Substitutions in a minibinder against a winged helix-turn-helix protein

The target was a winged helix-turn-helix DNA-binding protein from Halobacteria, or possibly one domain of it.

Target sequence: MRESLRTTLEELPPSAKLVYKTLEYEGSLTQGQIASQSLLPSRTVRYALSTLQDEGVVDEELYIQDARKRLYSLSTDEEPGQFETTASA

Starting minibinder sequence: MSRAERLVTDMFEEIKKRVAELGDEELEKFVEKNEKDVLENVRNGDYKGRLKQAAKFIRRFEGILDDLVDKFVNVFVFYLDIEEPPSQ

Predicted starting complex, target first:
């Protein structure tokens, strides 16, 4: 749902858009890594992640190195990702 | 002058006009520095640097020029990287 995703992203607060973009560039990050990479305050990052999760745009999983932490990543469709043409048409 | 640089320059022209109307010299200096840093990041393909400059802009202007903060981030999220890949 690329059209639905874009509409969702356009309605997000600016900090949530920035967190989304940070994850798009970096892949999976902990909350602390997102704050460090984005230069946003940790409280702002937490609210942004909550917003993104509520919209179904971000997933979380256990951080293998420290189970008290979560890894956040962009939600993906379960389509075969690496073999479709990556043409950006 | 790349397309991305023109988008940044055009965006900052609007920001400078709005900040000048406020009459706040420190905000004017911030915007001039932010524009230079963003253009450098764009020229170097430094996505992390661009995101950091966007965060600085959000932090400085939220609550002051919220419409411009939305525009700034929309350009960075939708127009520079997602919607207009470099033509090759």

All structures and effects described here came from computation, and none was measured in an experiment.

The first design carried the binder substitution R59->E and ranked level with the starting sequence, which remained the baseline. R59, in binder helix 3, had formed a hydrogen bond to the backbone of target loop residue L39, whereas glutamate found no lasting partner. That bond therefore seemed to contribute little.

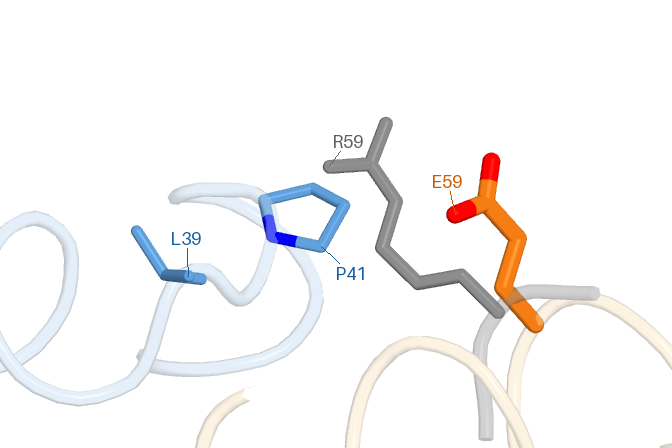
The R59->E site beside target L39 and P41, with the old side chain in gray, the new one in orange and target residues in blue. Throughout, dashed lines are the polar contacts of just the one model drawn; the description keeps to bonds found in a majority of the models.

Y47->I/K56->L was predicted to boost binding and became the baseline. Both positions lay in helix 3. Isoleucine rested against target Y25 as tyrosine had, so this contact did not require an aromatic ring. K56 had only grazed target L39, and L56 made no consistent contact in this model. Elsewhere, binder D81 came near the similarly charged target E24. These contacts did not explain the gain, and neither substitution could be credited alone.

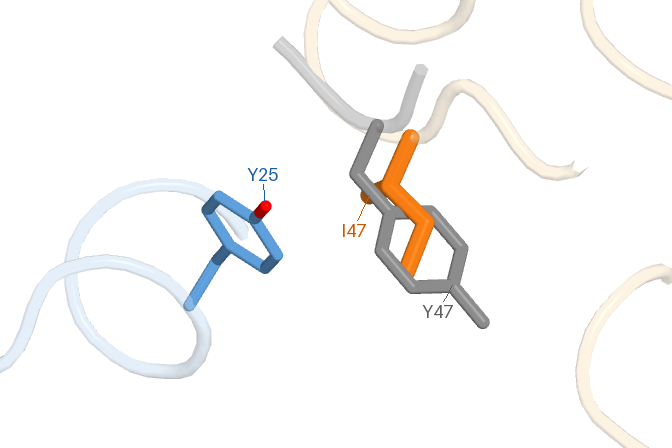
Y47->I, shown with target Y25.

The design with K48->G/D81->K scored below the baseline and was dropped. Binder K48 had lain against target Y25 and formed a salt bridge with target E26, while glycine kept only a faint contact with Y25. In binder helix 4, D81 had formed a salt bridge with target K21, and the lysine that replaced it hardly reached that like-charged residue. Losing two charge pairs was a plausible cause, although their shares could not be separated.

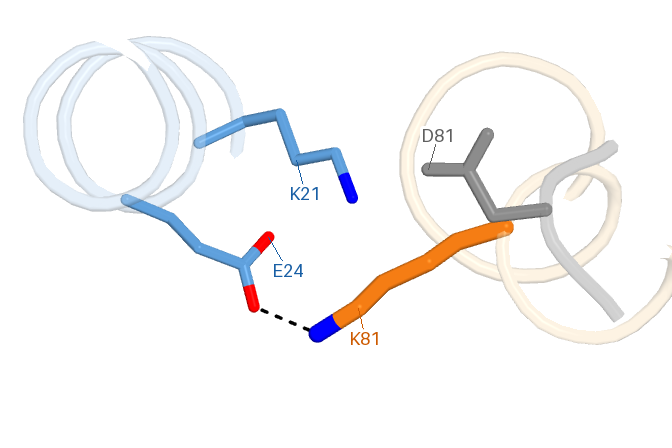
D81->K, shown with target K21 and E24.

With L51->F/I58->E, the binder ranked far worse, and the baseline was kept. In helix 3, L51 had nestled against target L18 and K21, and I58 against target P14. The variant could not be placed reliably on the target, so its contacts were unknown. Phenylalanine may have been too bulky for its site, and glutamate would be costly to strip of water against a nonpolar surface. Either could have disrupted the interface.

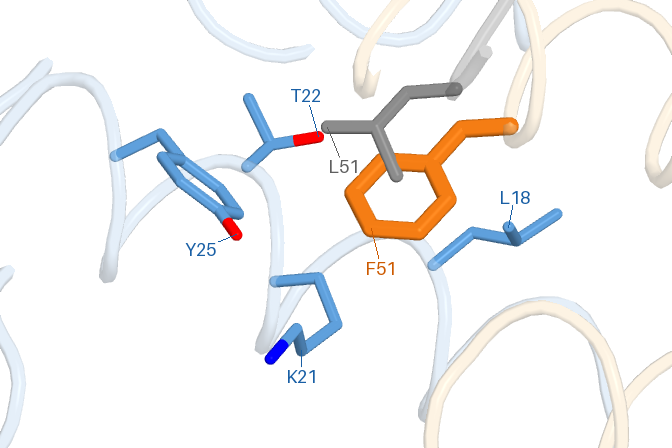
L51->F among target L18, K21, T22 and Y25.

Y79->K/I82->E left predicted binding essentially unchanged and was not carried forward. In binder helix 4, Y79 had touched target E10 and donated a hydrogen bond to it, and lysine kept neither interaction. E82 replaced the packing of I82 against target R6 with a salt bridge, while binder R59 lost contact with target P41. The gains and losses may have cancelled, or all may have been minor.

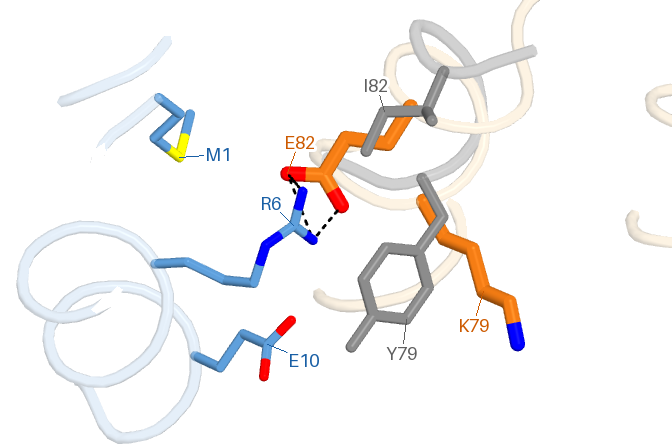
Y79->K/I82->E near target M1, R6 and E10.

The D70->T/I82->A design scored on a par with the baseline, which stayed in place. D70, in binder helix 4, had only skimmed target P14 and K17, and threonine retained a light contact with K17. Alanine at 82 no longer reached target R6. With both glutamate and alanine tolerated there, binder position 82 appeared peripheral.

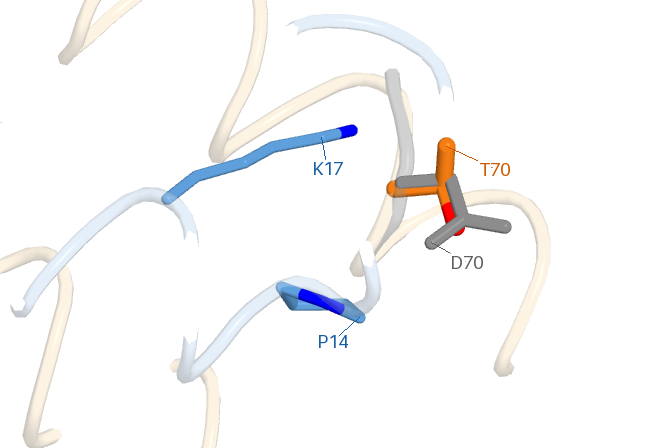
D70->T beside target P14 and K17.

K48->R made the binder neither more nor less likely to bind, by the model, and was set aside. Arginine preserved the contact with target Y25 and the salt bridge with target E26, and added a hydrogen bond to target Q37. An exposed hydrogen bond often just replaces one made with water, which may be why the addition brought no benefit.

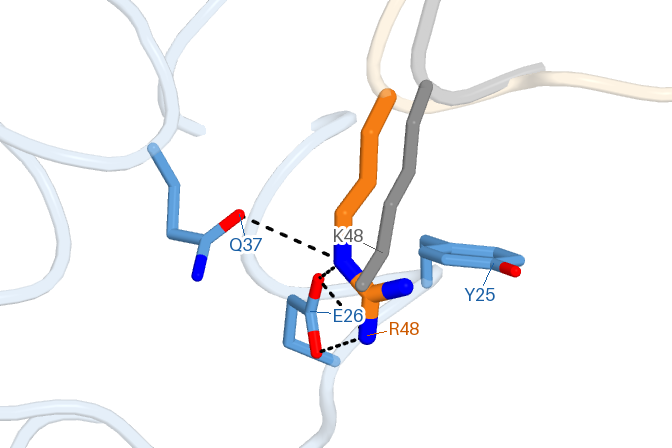
K48->R with target Y25, E26 and Q37.

For D70->N, the ranking was about the same, so aspartate was retained. Asparagine formed a hydrogen bond to target K17, which aspartate had only approached, while binder R59 drew away from target P41. In this background, the charge at binder position 70 seemed to matter little.

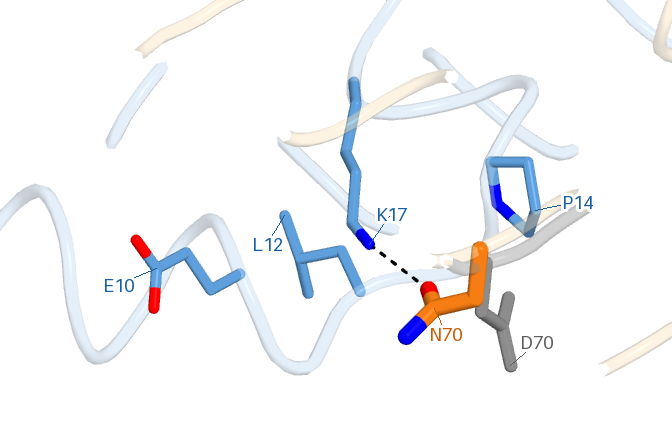
D70->N near target E10, L12, P14 and K17.

N74->R was predicted to diminish binding and was rejected. N74, in binder helix 4, had sat against target E10 and K17 and formed a hydrogen bond with the lysine. Arginine still touched K17 but lost that bond and the E10 contact. Asparagine can accept a hydrogen bond from lysine, whereas arginine offers donors and a repelling charge, a likely reason for the decline. A new hydrogen bond from target K21 to the backbone of binder V77 evidently did not compensate.

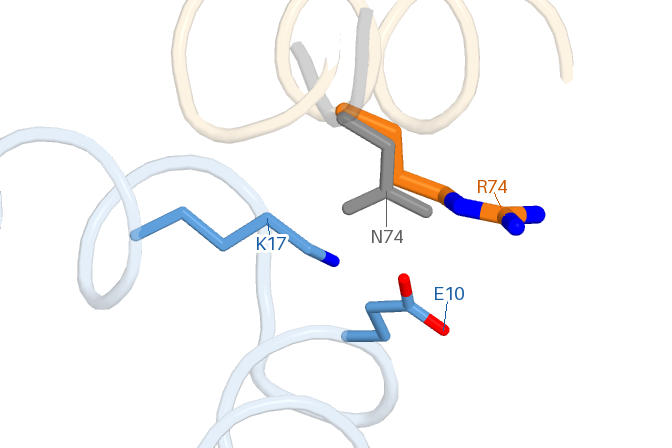
N74->R beside target E10 and K17.

The A55->G/F76->Y design ranked better and was adopted as the baseline. A55, in binder helix 3, had lightly brushed target L18, S38, L39 and L40, and glycine stayed near all but L39. Neither aromatic residue at 76, in helix 4, engaged the target consistently. The new contacts arose nearby in helix 3, where binder L51 met target T22, K52 met target Q37, and A54 met target L18. Removing a methyl group may have let the helix settle closer, although an indirect contribution from Y76 could not be excluded.

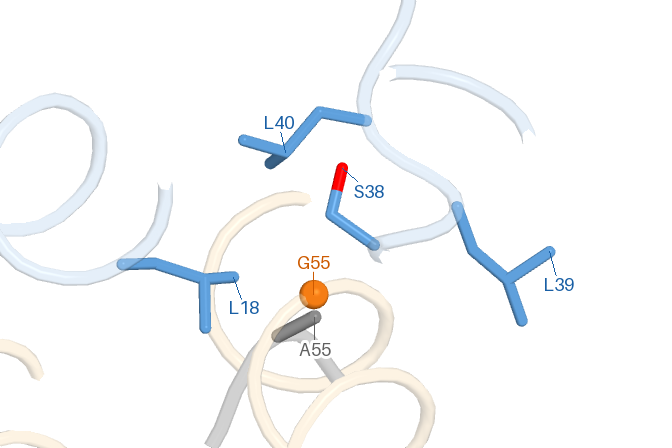
A55->G among target L18, S38, L39 and L40.

Made again on this baseline, D70->N scored below it and was discarded. Binder D70 now formed a salt bridge with target K17. Asparagine offered a hydrogen bond to K17 and a contact with target P14 instead, while binder V77 lost contact with target L18. A previously neutral substitution had probably become costly because there was now a charge pair to lose.

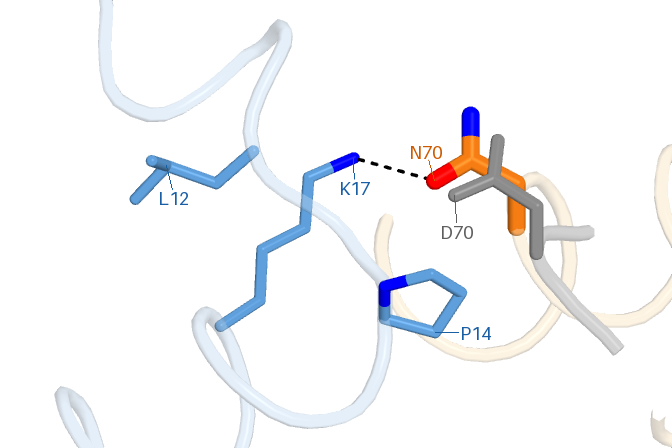
D70->N with target L12, P14 and K17.

V73->Y/N74->Y made binding less likely, by the model, and the baseline stood. In binder helix 4, V73 had fitted against target P14 and K17. Y73 instead lay along target K17 and K21 and formed a hydrogen bond to the K17 backbone, while Y74 lost the bond that asparagine had made to K17. The salt bridge from binder D70 also disappeared, as did the contacts of binder V77 with target L18 and binder F78 with target K17. Together, the two large rings appeared to disturb the arrangement around this lysine.

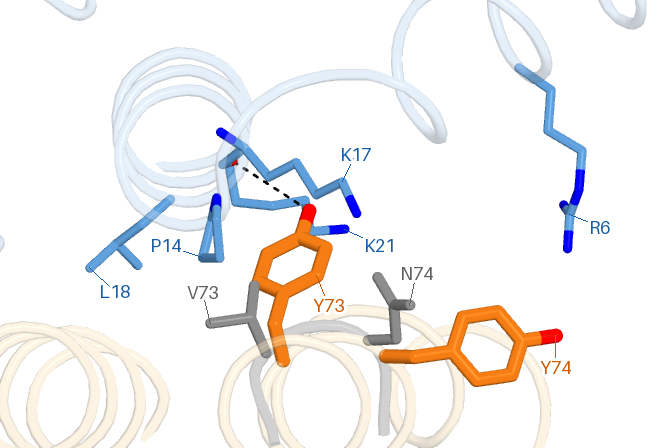
V73->Y/N74->Y with target R6, P14, K17, L18 and K21.

The combination L51->I/D70->N ranked alongside the baseline and did not replace it. Binder I51 kept the contacts with target L18 and T22 but exchanged target K21 for S38. The salt bridge at binder position 70 again became a hydrogen bond, and binder K52, F78 and D81 each lost some packing. Since D70->N alone had ranked worse, isoleucine may have offset its cost, though the contacts did not show how.

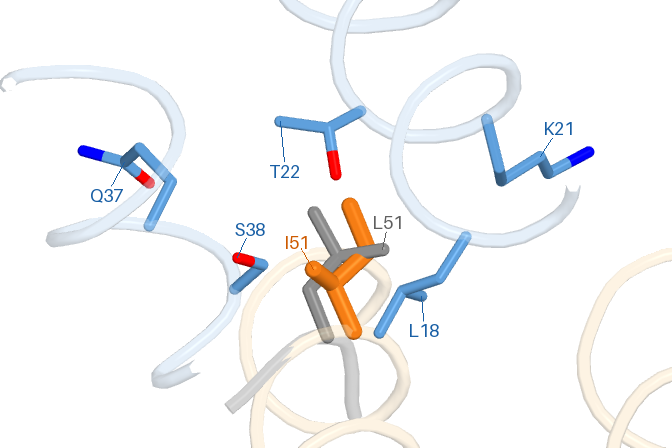
L51->I among target L18, K21, T22, Q37 and S38.

R50->I had no appreciable effect on predicted binding and was not kept. Neither side chain at this helix 3 position held a contact with the target. Binder V77 and F78 changed some of their partners, and binder K48 regained a salt bridge with target E26 that this baseline lacked. The unchanged ranking suggested that this bridge was not decisive.

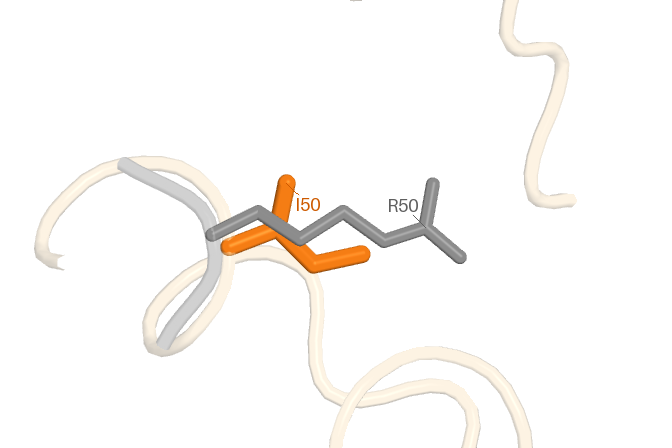
R50->I, with no target residue close enough to be drawn.

The design carrying K52->Y/A54->L scored far below the baseline and was abandoned. In binder helix 3, K52 had touched target Q37 and L39, and tyrosine kept only L39. L54 met target L18 as alanine had, but binder L51 lost target T22, binder I58 lost target L40, and the contacts of helix 4 shifted. The added bulk may have propped helix 3 away from the target, with either substitution or both responsible.

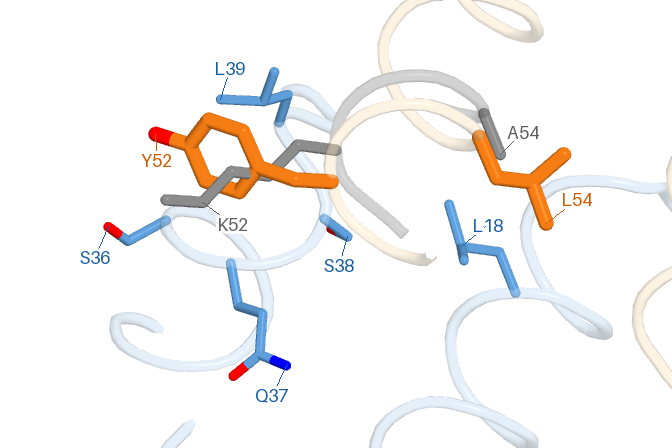
K52->Y/A54->L near target L18, S36, Q37, S38 and L39.

K52->I/I58->S was predicted to diminish binding greatly, so the baseline was retained. Binder I58 had been seated among target P14, L18 and L40, and binder K52 against target Q37 and L39. No dependable bound arrangement emerged for the variant. Small, polar serine would cover that hydrophobic patch poorly. Both designs with a polar residue at 58 had ranked far worse, which implicated this position, although each carried a second substitution.

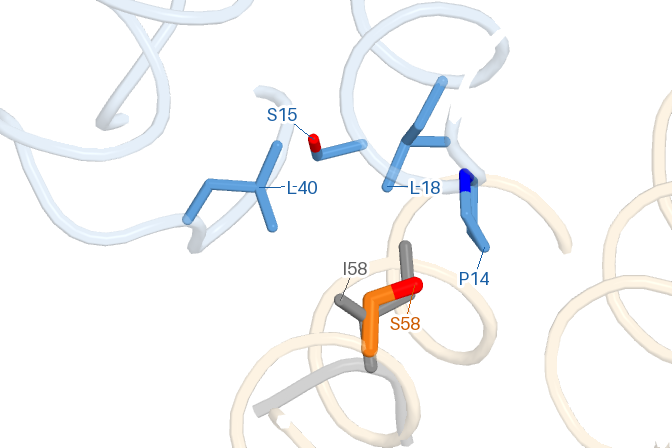
I58->S among target P14, S15, L18 and L40.

With V77->L, the binder ranked better, and this design became the baseline. Like valine, leucine in helix 4 lay against target L18 and K21, and its backbone also accepted a hydrogen bond from K21. The longer side chain may have filled the site more fully, and leucine generally favors a helix more than valine does. The same backbone bond had appeared in designs that ranked worse, so it was no guarantee of improvement.

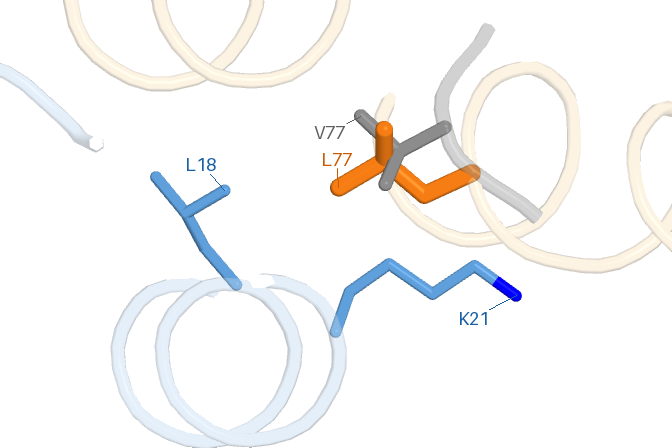
V77->L beside target L18 and K21.

The best design overall thus carried Y47->I/A55->G/K56->L/F76->Y/V77->L. It ranked far better than the starting minibinder, and its interface was predicted with confidence.

Final sequence: MSRAERLVTDMFEEIKKRVAELGDEELEKFVEKNEKDVLENVRNGDIKGRLKQAGLFIRRFEGILDDLVDKFVNVYLFYLDIEEPPSQ

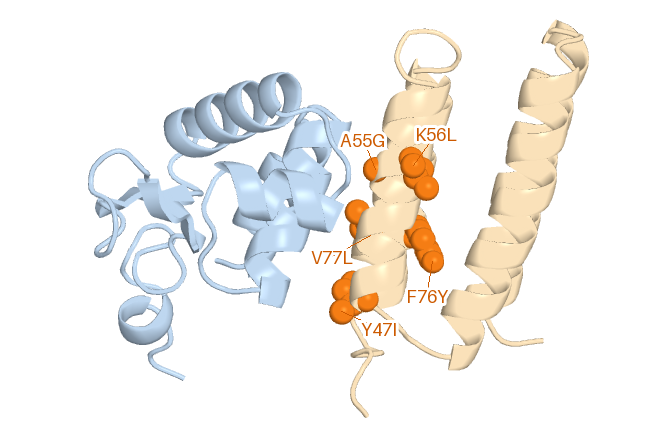
The whole final complex, with the target in pale blue, the binder in pale orange and side chains that differ from the start as orange spheres.

Against this target, the predictions favored an aliphatic core on binder helices 3 and 4. Position 51 suited leucine, or apparently isoleucine, against target L18 and T22. Binder I58 covered target P14, L18 and L40, binder V69 and V73 met target P14, and leucine was preferred to valine at 77. Around this core, binder I47 met target Y25, binder K52 and L56 lay against target L39 in the final model, and binder F78 reached target L9, K17 and Y20. Small residues at binder positions 54 and 55 appeared to allow a close approach.

The favored designs also gave the target's lysines short polar partners, with binder D70 and N74 engaging K17 and binder D81 pairing with K21. Binder positions 50, 59, 79 and 82 tolerated the replacements tried. The predictions argued against arginine at 74 and against neutralizing D70 on its own once its salt bridge had formed. On the less certain evidence of paired substitutions, they also disfavored polar residues at 58, added bulk at 51, 52, 54, 73 and 74, and a reversed charge at 81.